Antibody recognition of a Post-SET domain-containing protein

A surface that sets exposed hydrocarbon beside clustered carboxylates poses a double problem: a binder must cover the nonpolar patch while compensating any charged groups it deprives of water. The target here, a Post-SET domain-containing protein from an Actinomycetes bacterium, presented such a surface to an antibody Fv, with a helix lying beside short strands and an acidic loop. All structures and effects on binding were computed rather than measured.

Target sequence: MTGRDEKPKPAERDLLSEVNAHVHAAARRFQGVEPEPDHWEFTCECGAPDCREAVSLTLAEYEAQRAAGQPVVAPGHRRHA

Starting Fv: VH: DVQLQESGPGLVKPSQSLSLTCSVTGYSITDVGFWNWIRQFPGNKLEWMGYIQYIGFTNYNPSLKNRVSITRDTSKNQFFLKLNSVTAEDTARYYCTRPGPRGRYWGQGTLVTVSA VL: DIVMTQSQKFMSTSVGDRVSITCKASQNIKNILAWYQQKPGQSPKLLIYSASNRATGVPDRFTGSGSGTDFTLTINNMKSEDLADYFCQQHYISPKTFGAGTKLELK

This is the structural model for those sequences.
Amino acid sequence: MTGRDEKPKPAERDLLSEVNAHVHAAARRFQGVEPEPDHWEFTCECGAPDCREAVSLTLAEYEAQRAAGQPVVAPGHRRHA
Amino acid sequence: DVQLQESGPGLVKPSQSLSLTCSVTGYSITDVGFWNWIRQFPGNKLEWMGYIQYIGFTNYNPSLKNRVSITRDTSKNQFFLKLNSVTAEDTARYYCTRPGPRGRYWGQGTLVTVSA
Amino acid sequence: DIVMTQSQKFMSTSVGDRVSITCKASQNIKNILAWYQQKPGQSPKLLIYSASNRATGVPDRFTGSGSGTDFTLTINNMKSEDLADYFCQQHYISPKTFGAGTKLELK
């Protein structure tokens, strides 16, 4: 099988979501509850095998994405099904 | 109290590899963070080279993708830059940095001259 | 790559002046823009993050404004210690890119 159409493994996407949750927890301890003071770097959760891009979000933006059940993705990226 | 310090040879011959070390104190490079290399050319132009993330993922400037690698030794709390096949155009001051709110840290930079 | 353009390489100014340094992005970067100050022999130091927020310890005479593609760093009541190079930097889309810098000089 020589497919170029590999889907990312579910465990790797779960790992990236877990990584971002740790970034958020660490950032919240540092920043507190201030709205919109700065952008933090998260890892793109699109799941593409070669994607290592940072995603710049405020903590409020990250929290809104998580509350909506939406992945954190780089501009122009989308989660692969 | 987080500090970053660059070290390595200040003179490299053309076609060889440039290798630099960033030593980090006061913070573990396996704790949350993105560990960057940025260089500044004569004339002050700044170029982001890439980073290694705290879990080991790397991302490189596409302009350098074929020549650059960033690695780390977590036991020494150090991360490294390797730039292959250097030319005089790679002469610059090289900084290691950790961006982020309230903890944006830059080393003092180390000058690397590429000359025969 | 997103090109960050600082159209003036040099600006002559006097102590007490109001100085405005511009930066234009080649595409929309929201407010994900930083301003750095660099004095001779020193590393760049963060002045402004997220286009308009002052970093810790930065005097309030420094203000940042703009969003999207057009950004301005303003220094009110310019002081001699403000003579430096100033760089804008975007980190919205990889690779991170910098403007070429604006050097403030005394008249």
């Amino acid at each position: 099988m020589t497919g170029r159409d590999e889907k990312p493994k579910p465990a790797e996407r779960d790992l990236l979501s877990e990584v971002n949750a740790h970034v958020h927890a660490a950032a919240r301890r540092f920043q507190g509850v201030e709205p919109e003071p700065d952008h933090w770097e998260f890892t793109c959760e699109c799941g593409a095998p070669d994607c290592r891009e940072a995603v710049s979000l405020t903590l409020a933006e990250y929290e809104a994405q998580r509350a909506a059940g939406q992945p954190v993705v780089a501009p122009g990226h989308r989660r692969h099904a | 109290d987080v500090q970053l310090q660059e070290s390595g040879p200040g003179l490299v011959k053309p076609s060889q590899s440039l290798s630099l070390t960033c030593s980090v104190t006061g913070y573990s490079i396996t704790d949350v963070g993105f560990w960057n290399w940025i260089r500044q050319f004569p004339g002050n132009k700044l170029e982001w080279m890439g980073y290694i993330q705290y879990i080991g993922f790397t991302n490189y400037n596409p302009s350098l993708k074929n020549r650059v690698s960033i690695t780390r030794d977590t036991s020494k709390n150090q991360f490294f830059l390797k730039l292959n096949s250097v030319t005089a155009e790679d002469t610059a001051r090289y900084y290691c940095t950790r961006p982020g709110p309230r903890g944006r840290y830059w080393g003092q930079g180390t000058l690397v001259t590429v000359s025969a | 790559d997103i090109v960050m353009t600082q159209s003036q390489k040099f600006m002559s100014t006097s102590v007490g002046d109001r100085v405005s340094i511009t930066c234009k992005a080649s595409q929309n970067i929201k407010n994900i823009l930083a301003w750095y100050q660099q004095k001779p022999g020193q590393s760049p130091k963060l002045l402004i993050y997220s286009a308009s927020n002052r970093a810790t310890g930065v005097p309030d005479r420094f203000t940042g404004s703009g969003s999207g593609t057009d950004f301005t760093l303003t220094i009110n009541n310019m002081k001699s210690e403000d003579l430096a190079d100033y760089f804008c930097q975007q980190h919205y889309i990889s690779p991170k890119t910098f403007g070429a810098g604006t050097k403030l000089e005394l008249k």

Residues are numbered sequentially along each chain, not by an antibody convention. Initially, heavy-chain Val32, Tyr54, Ile55 and Phe57 covered the target helix from Leu16 to Ala26. Heavy-chain Arg102 and Arg104 formed salt bridges with target Glu34 and Asp38, as did light-chain Lys96 with target Glu41. Each step edited the working design, the best found up to that point.

Heavy-chain Arg104Asn with light-chain Tyr92Leu/Ser94His was predicted to diminish binding greatly. The original residues had met target Asp38, Pro75 and Glu53, respectively. Losing the arginine's salt bridge was a plausible cost, but the variant could not be placed reliably, and no edit could be singled out.

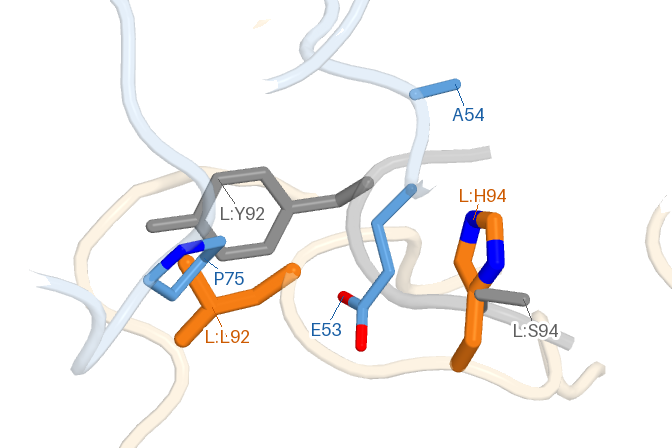
Light-chain Tyr92Leu/Ser94His near target Glu53, Ala54 and Pro75, with old side chains gray, new ones orange and target residues blue. These views use one predicted model apiece and draw its polar contacts as dashes; a bond that most other predictions lack is treated as absent in the text.

Heavy-chain Phe34Lys/Arg102Ile was predicted to be very harmful. It removed a ring resting against target Glu41 and the charge paired with target Glu34. The modelled complex was too uncertain to show what either replacement did.

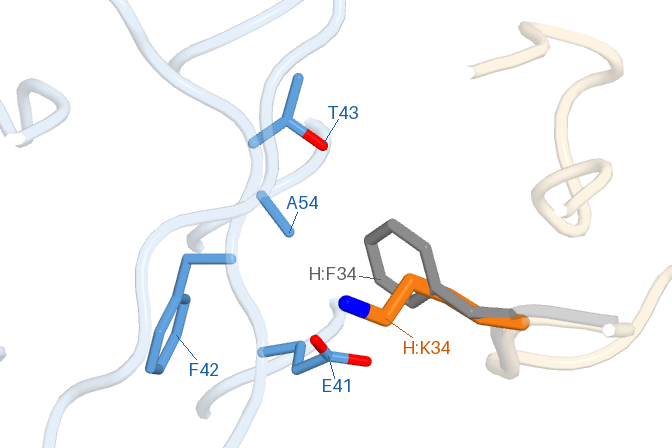
Heavy-chain Phe34Lys, laid onto the earlier design's pose, near target Glu41, Phe42, Thr43 and Ala54.

With heavy-chain Thr58Ile and light-chain Ser94Ile, predicted affinity was lower. Heavy-chain position 58 only grazed target Arg52 before and after, whereas the light-chain side chain lost its hydroxyl and shifted from target Glu53 to Ala54.

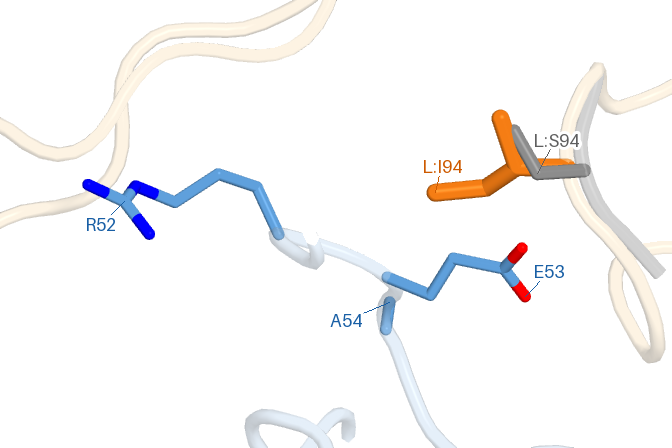
Light-chain Ser94Ile beside target Arg52, Glu53 and Ala54.

Heavy-chain Arg102Gly with light-chain Tyr49Lys was predicted to boost binding, and both edits entered the working design. The framework tyrosine had lain against target Pro37 and Asp38; lysine stayed against Asp38 and added a salt bridge to it. Glycine gave up the CDR-H3 bridge to target Glu34, while heavy-chain Pro101 gained contact with target Ala26 and Ala27, and heavy-chain Val32 with target His22. The new charge pair and a closer fit to the helix may both have contributed.

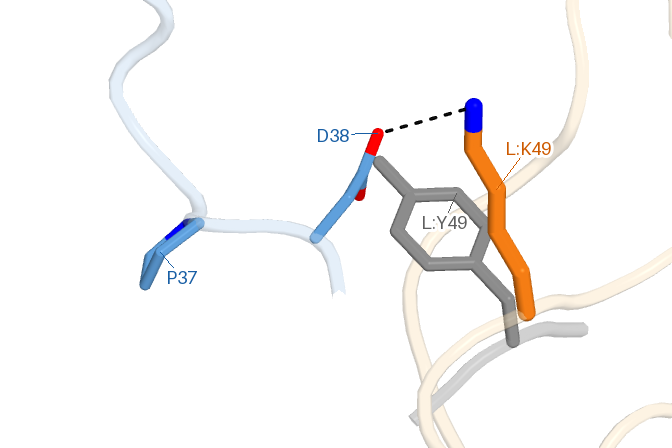
Light-chain Tyr49Lys beside target Pro37 and Asp38.

Heavy-chain Thr58Ile alone was predicted to be harmless but offered no gain, and was not kept. Either residue merely brushed target Arg52. This pointed to light-chain Ser94Ile as the earlier liability, although the background had since changed.

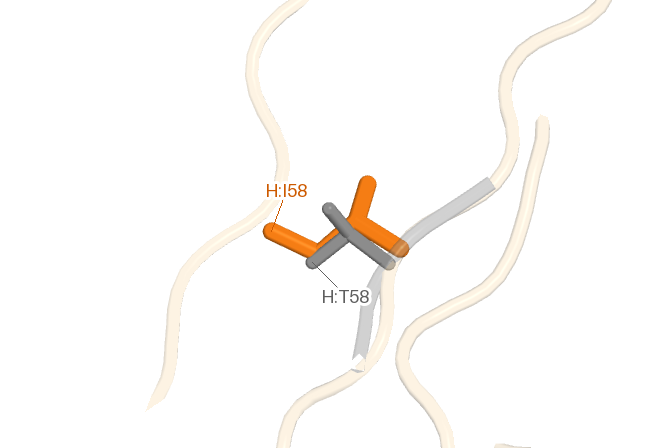
Heavy-chain Thr58Ile, with no target residue near enough to be drawn.

Heavy-chain Ile55Pro left predicted affinity about the same and was set aside. Proline preserved the nonpolar contact of CDR-H2 with target Val19. Heavy-chain Tyr54 lost its hydrogen bond to that residue's backbone, and heavy-chain Pro101 left target Ala26 and Ala27, apparently at little net cost.

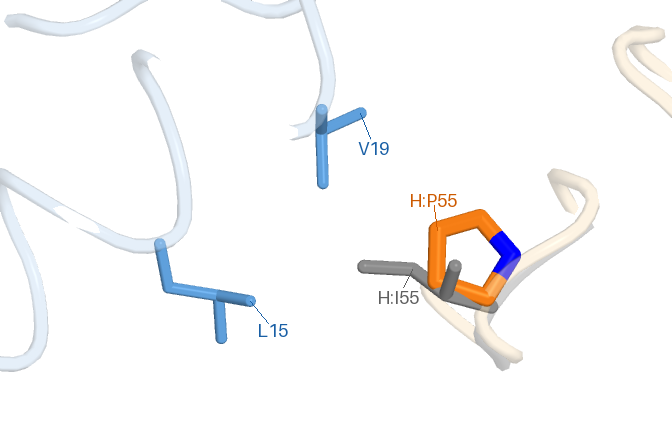
Heavy-chain Ile55Pro near target Leu15 and Val19.

The heavy-chain Pro101Ser variant was predicted to bind more weakly. This CDR-H3 proline had nestled against target Ala26, Ala27 and Trp40, whereas serine hydrogen-bonded to target Asp38. The polar bond probably could not replace the ring's nonpolar surface and its restraint on the loop.

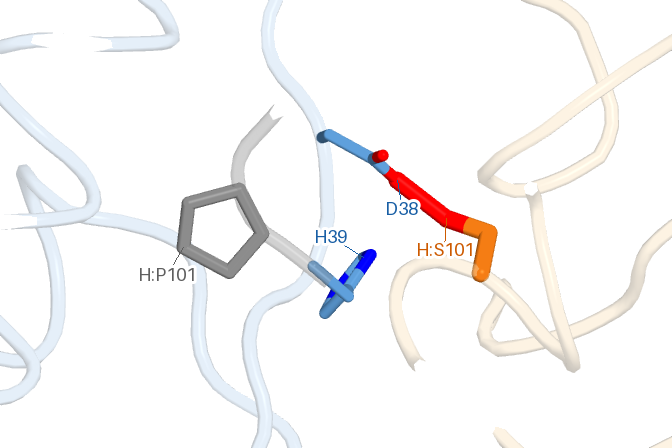
Heavy-chain Pro101Ser near target Asp38 and His39, with the old binder laid onto the new pose.

With heavy-chain Tyr51Leu and light-chain Ser50Lys, predicted affinity was much lower. The CDR-H2 tyrosine had hydrogen-bonded to the backbone of target Arg52 and Ala54; leucine, lacking a hydroxyl, only grazed target Glu41. Lysine gained a salt bridge to target Glu36 and stayed against His39, but lost serine's hydrogen bonds to that histidine. The new charge pair apparently could not repay the hydrogen bonds lost at the two positions.

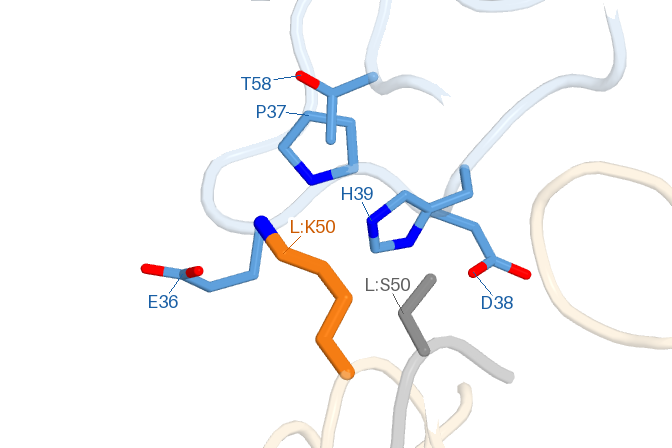
Light-chain Ser50Lys near target Glu36, Pro37, Asp38 and His39.

Heavy-chain Pro101Glu with light-chain Lys49Tyr was far inferior by the score. Glutamate lay against target Phe30 in place of proline's partners, and the restored tyrosine touched target Asp38 without a salt bridge. Both edits made the binder more negative near an acidic loop, a likely shared cause.

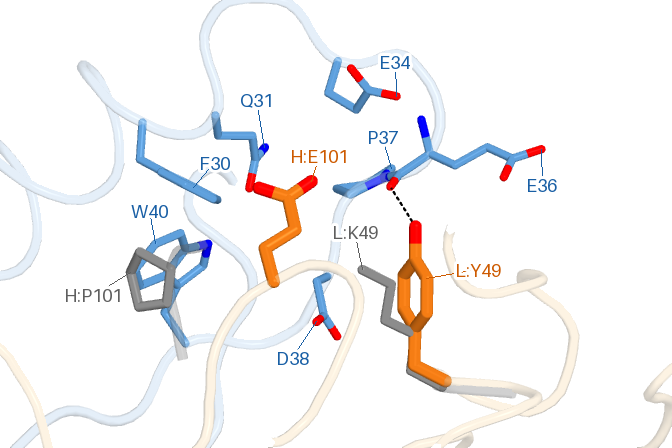
Heavy-chain Pro101Glu and light-chain Lys49Tyr near target Phe30, Glu34, Glu36, Asp38 and Trp40, with the old binder laid onto the new pose.

Light-chain Asn53Asp was predicted to diminish binding. The neutral CDR-L2 amide had skirted target Glu36, Pro37 and Asp38. Aspartate, similar in size, put a negative charge close to Glu36, and light-chain Ser50 lost its hydrogen bond to the target His39 backbone. Repulsion was the simplest explanation.

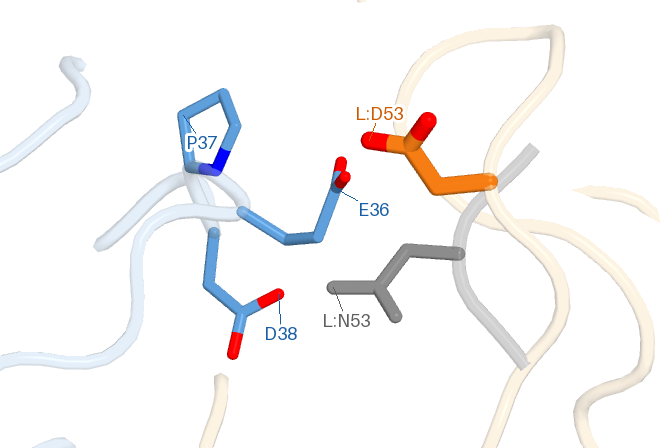
Light-chain Asn53Asp beside target Glu36, Pro37 and Asp38.

Heavy-chain Phe57Trp with light-chain Ser52Pro/Lys96Ser was predicted to be harmful. The larger ring kept target Leu16 and Arg52 and exchanged Leu15 for Thr43, while light-chain position 52 made no lasting contact either way. Serine abolished the salt bridge to target Glu41. Light-chain His91 gained a hydrogen bond to that carboxylate, perhaps an inadequate substitute, though the edits were not separated.

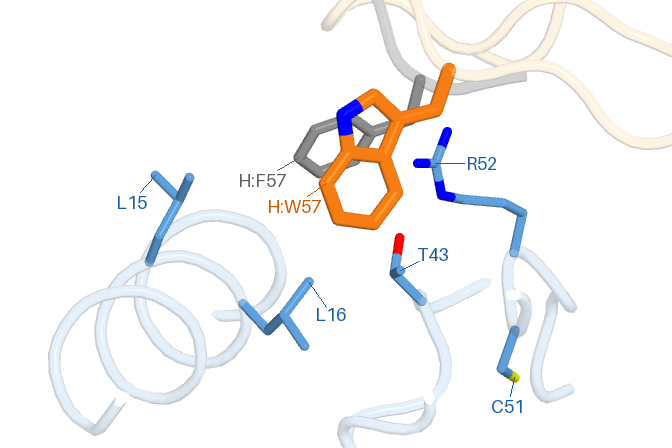
Heavy-chain Phe57Trp among target Leu15, Leu16, Thr43 and Arg52.

With heavy-chain Val32Arg/Tyr51His and light-chain Tyr92Arg, predicted affinity was lower. The CDR-H1 valine had covered target His22, Val23 and Ala26; arginine retained only Ala26 and approached the like charge of target Arg29. Histidine lost tyrosine's hydrogen bonds to the target backbone, and the light-chain arginine scarcely reached target Pro75. Any of these changes could have mattered.

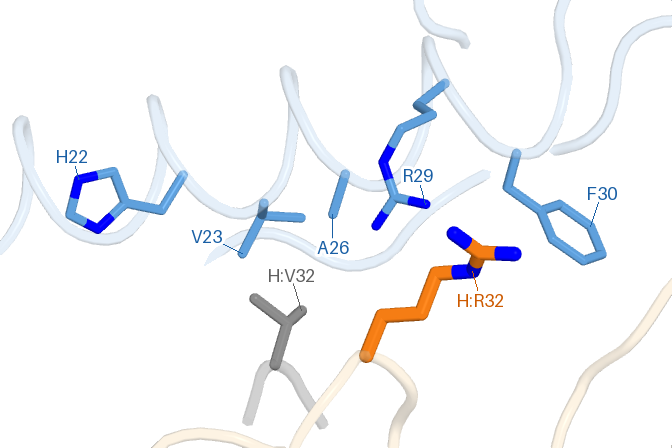
Heavy-chain Val32Arg near target His22, Val23, Ala26 and Arg29.

Light-chain Ser52Arg was predicted to be about neutral and was not retained. Serine had made no persistent contact, and arginine only skimmed target Glu36. An opposite charge at the rim, without a salt bridge, seemed to offer little.

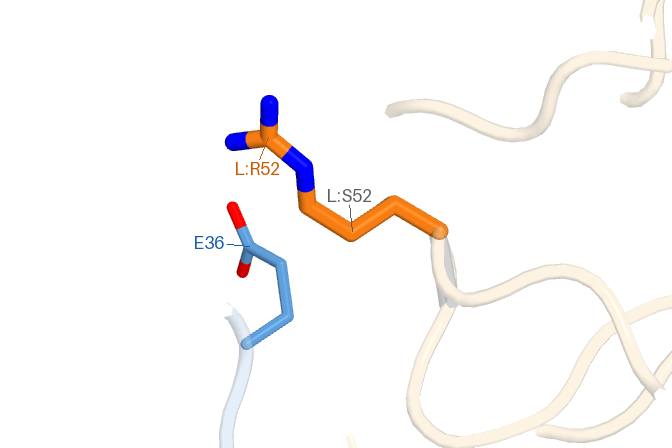
Light-chain Ser52Arg near target Glu36.

Heavy-chain Gly103Gln was predicted to be helpful and joined the working design. Glycine had no stable partner, and glutamine only brushed target Phe30, so direct contact explained little. Elsewhere, heavy-chain Tyr54 moved its hydrogen bond from the target Val19 backbone to His22, heavy-chain Asn59 bonded to the target Arg52 backbone, and heavy-chain Pro101 reached target Val23, while heavy-chain Tyr51 released target Ala54. Replacing a flexible CDR-H3 glycine may have resettled the interface.

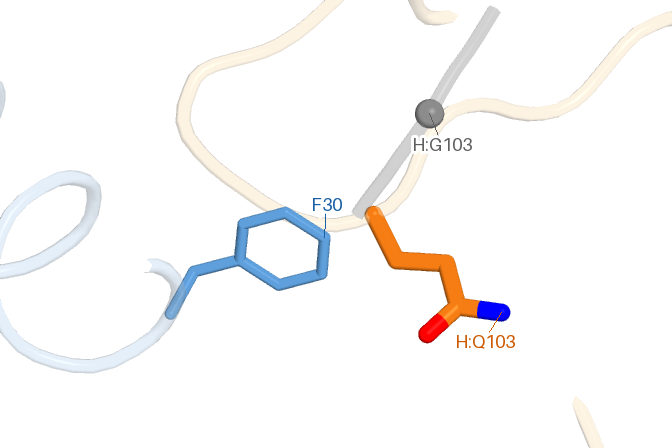
Heavy-chain Gly103Gln near target Phe30.

The variant with heavy-chain Gln53Met and light-chain Asn31Asp/Ile32Val was predicted to bind more tightly and became the working design. Methionine traded glutamine's hydrogen bond to target Thr43 for contact with Leu16, a natural partner for a flexible nonpolar chain. In CDR-L1, aspartate preserved the hydrogen bond to target His39, and valine stayed against His39 while losing target Ser56. Better coverage of the helix was a plausible reason, but the gain belonged to the edits jointly.

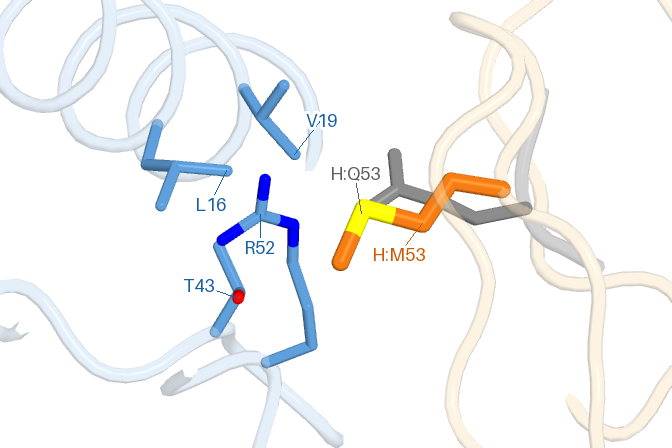
Heavy-chain Gln53Met among target Leu16, Val19, Thr43 and Arg52.

Heavy-chain Phe57Leu left predicted binding essentially unchanged and was not adopted. Leucine kept the ring's contact with target Arg52 but lost Glu12 and Leu16. A new hydrogen bond from the heavy-chain Thr58 backbone to target Arg52 may have compensated.

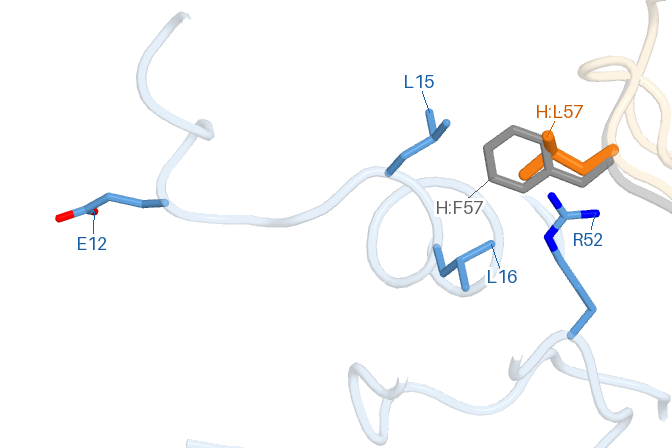
Heavy-chain Phe57Leu near target Glu12, Leu15, Leu16 and Arg52.

The best design overall carried heavy-chain Gln53Met/Arg102Gly/Gly103Gln and light-chain Asn31Asp/Ile32Val/Tyr49Lys. It was far superior to the start by the score, and its interface was modelled with confidence.

Final Fv: VH: DVQLQESGPGLVKPSQSLSLTCSVTGYSITDVGFWNWIRQFPGNKLEWMGYIMYIGFTNYNPSLKNRVSITRDTSKNQFFLKLNSVTAEDTARYYCTRPGPGQRYWGQGTLVTVSA VL: DIVMTQSQKFMSTSVGDRVSITCKASQNIKDVLAWYQQKPGQSPKLLIKSASNRATGVPDRFTGSGSGTDFTLTINNMKSEDLADYFCQQHYISPKTFGAGTKLELK

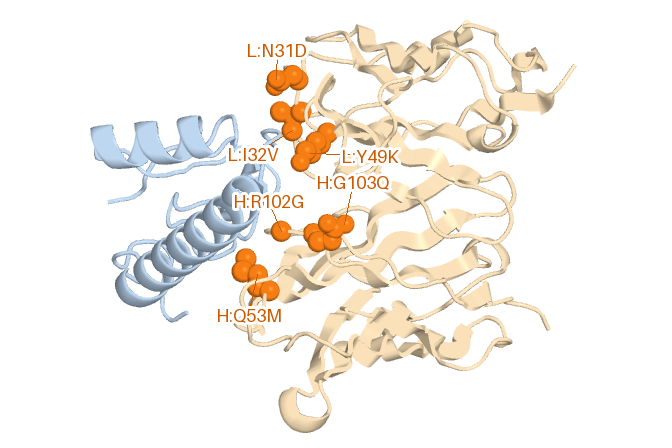
The whole final complex, with the target pale blue, the binder pale orange and side chains that differ from the start as orange spheres.

Against the target helix, the predictions favored largely nonpolar side chains: heavy-chain Val32, Phe34, Met53, Tyr54, Ile55, Phe57 and Pro101. Proline at 55 and leucine at 57 were tolerated, whereas serine at 101 was not. Nearby, glutamine was preferred to glycine at heavy-chain 103.

Around the target's acidic loop and strands, they favored positive charges and hydrogen-bonding groups. Heavy-chain Arg104 and light-chain Lys96 paired with target Asp38 and Glu41, and light-chain Lys49 ended against target Asp38, bonded to the Glu36 backbone. Heavy-chain Tyr51 held the target Arg52 backbone, while light-chain Ser50 and His91 engaged target His39 and Ser56, and light-chain Tyr92 covered target Pro75. The predictions argued against an acid beside target Glu36 and, less certainly because those edits came in groups, against a positive charge near target Arg29 or the removal of heavy-chain Tyr51, heavy-chain Arg104 or light-chain Lys96.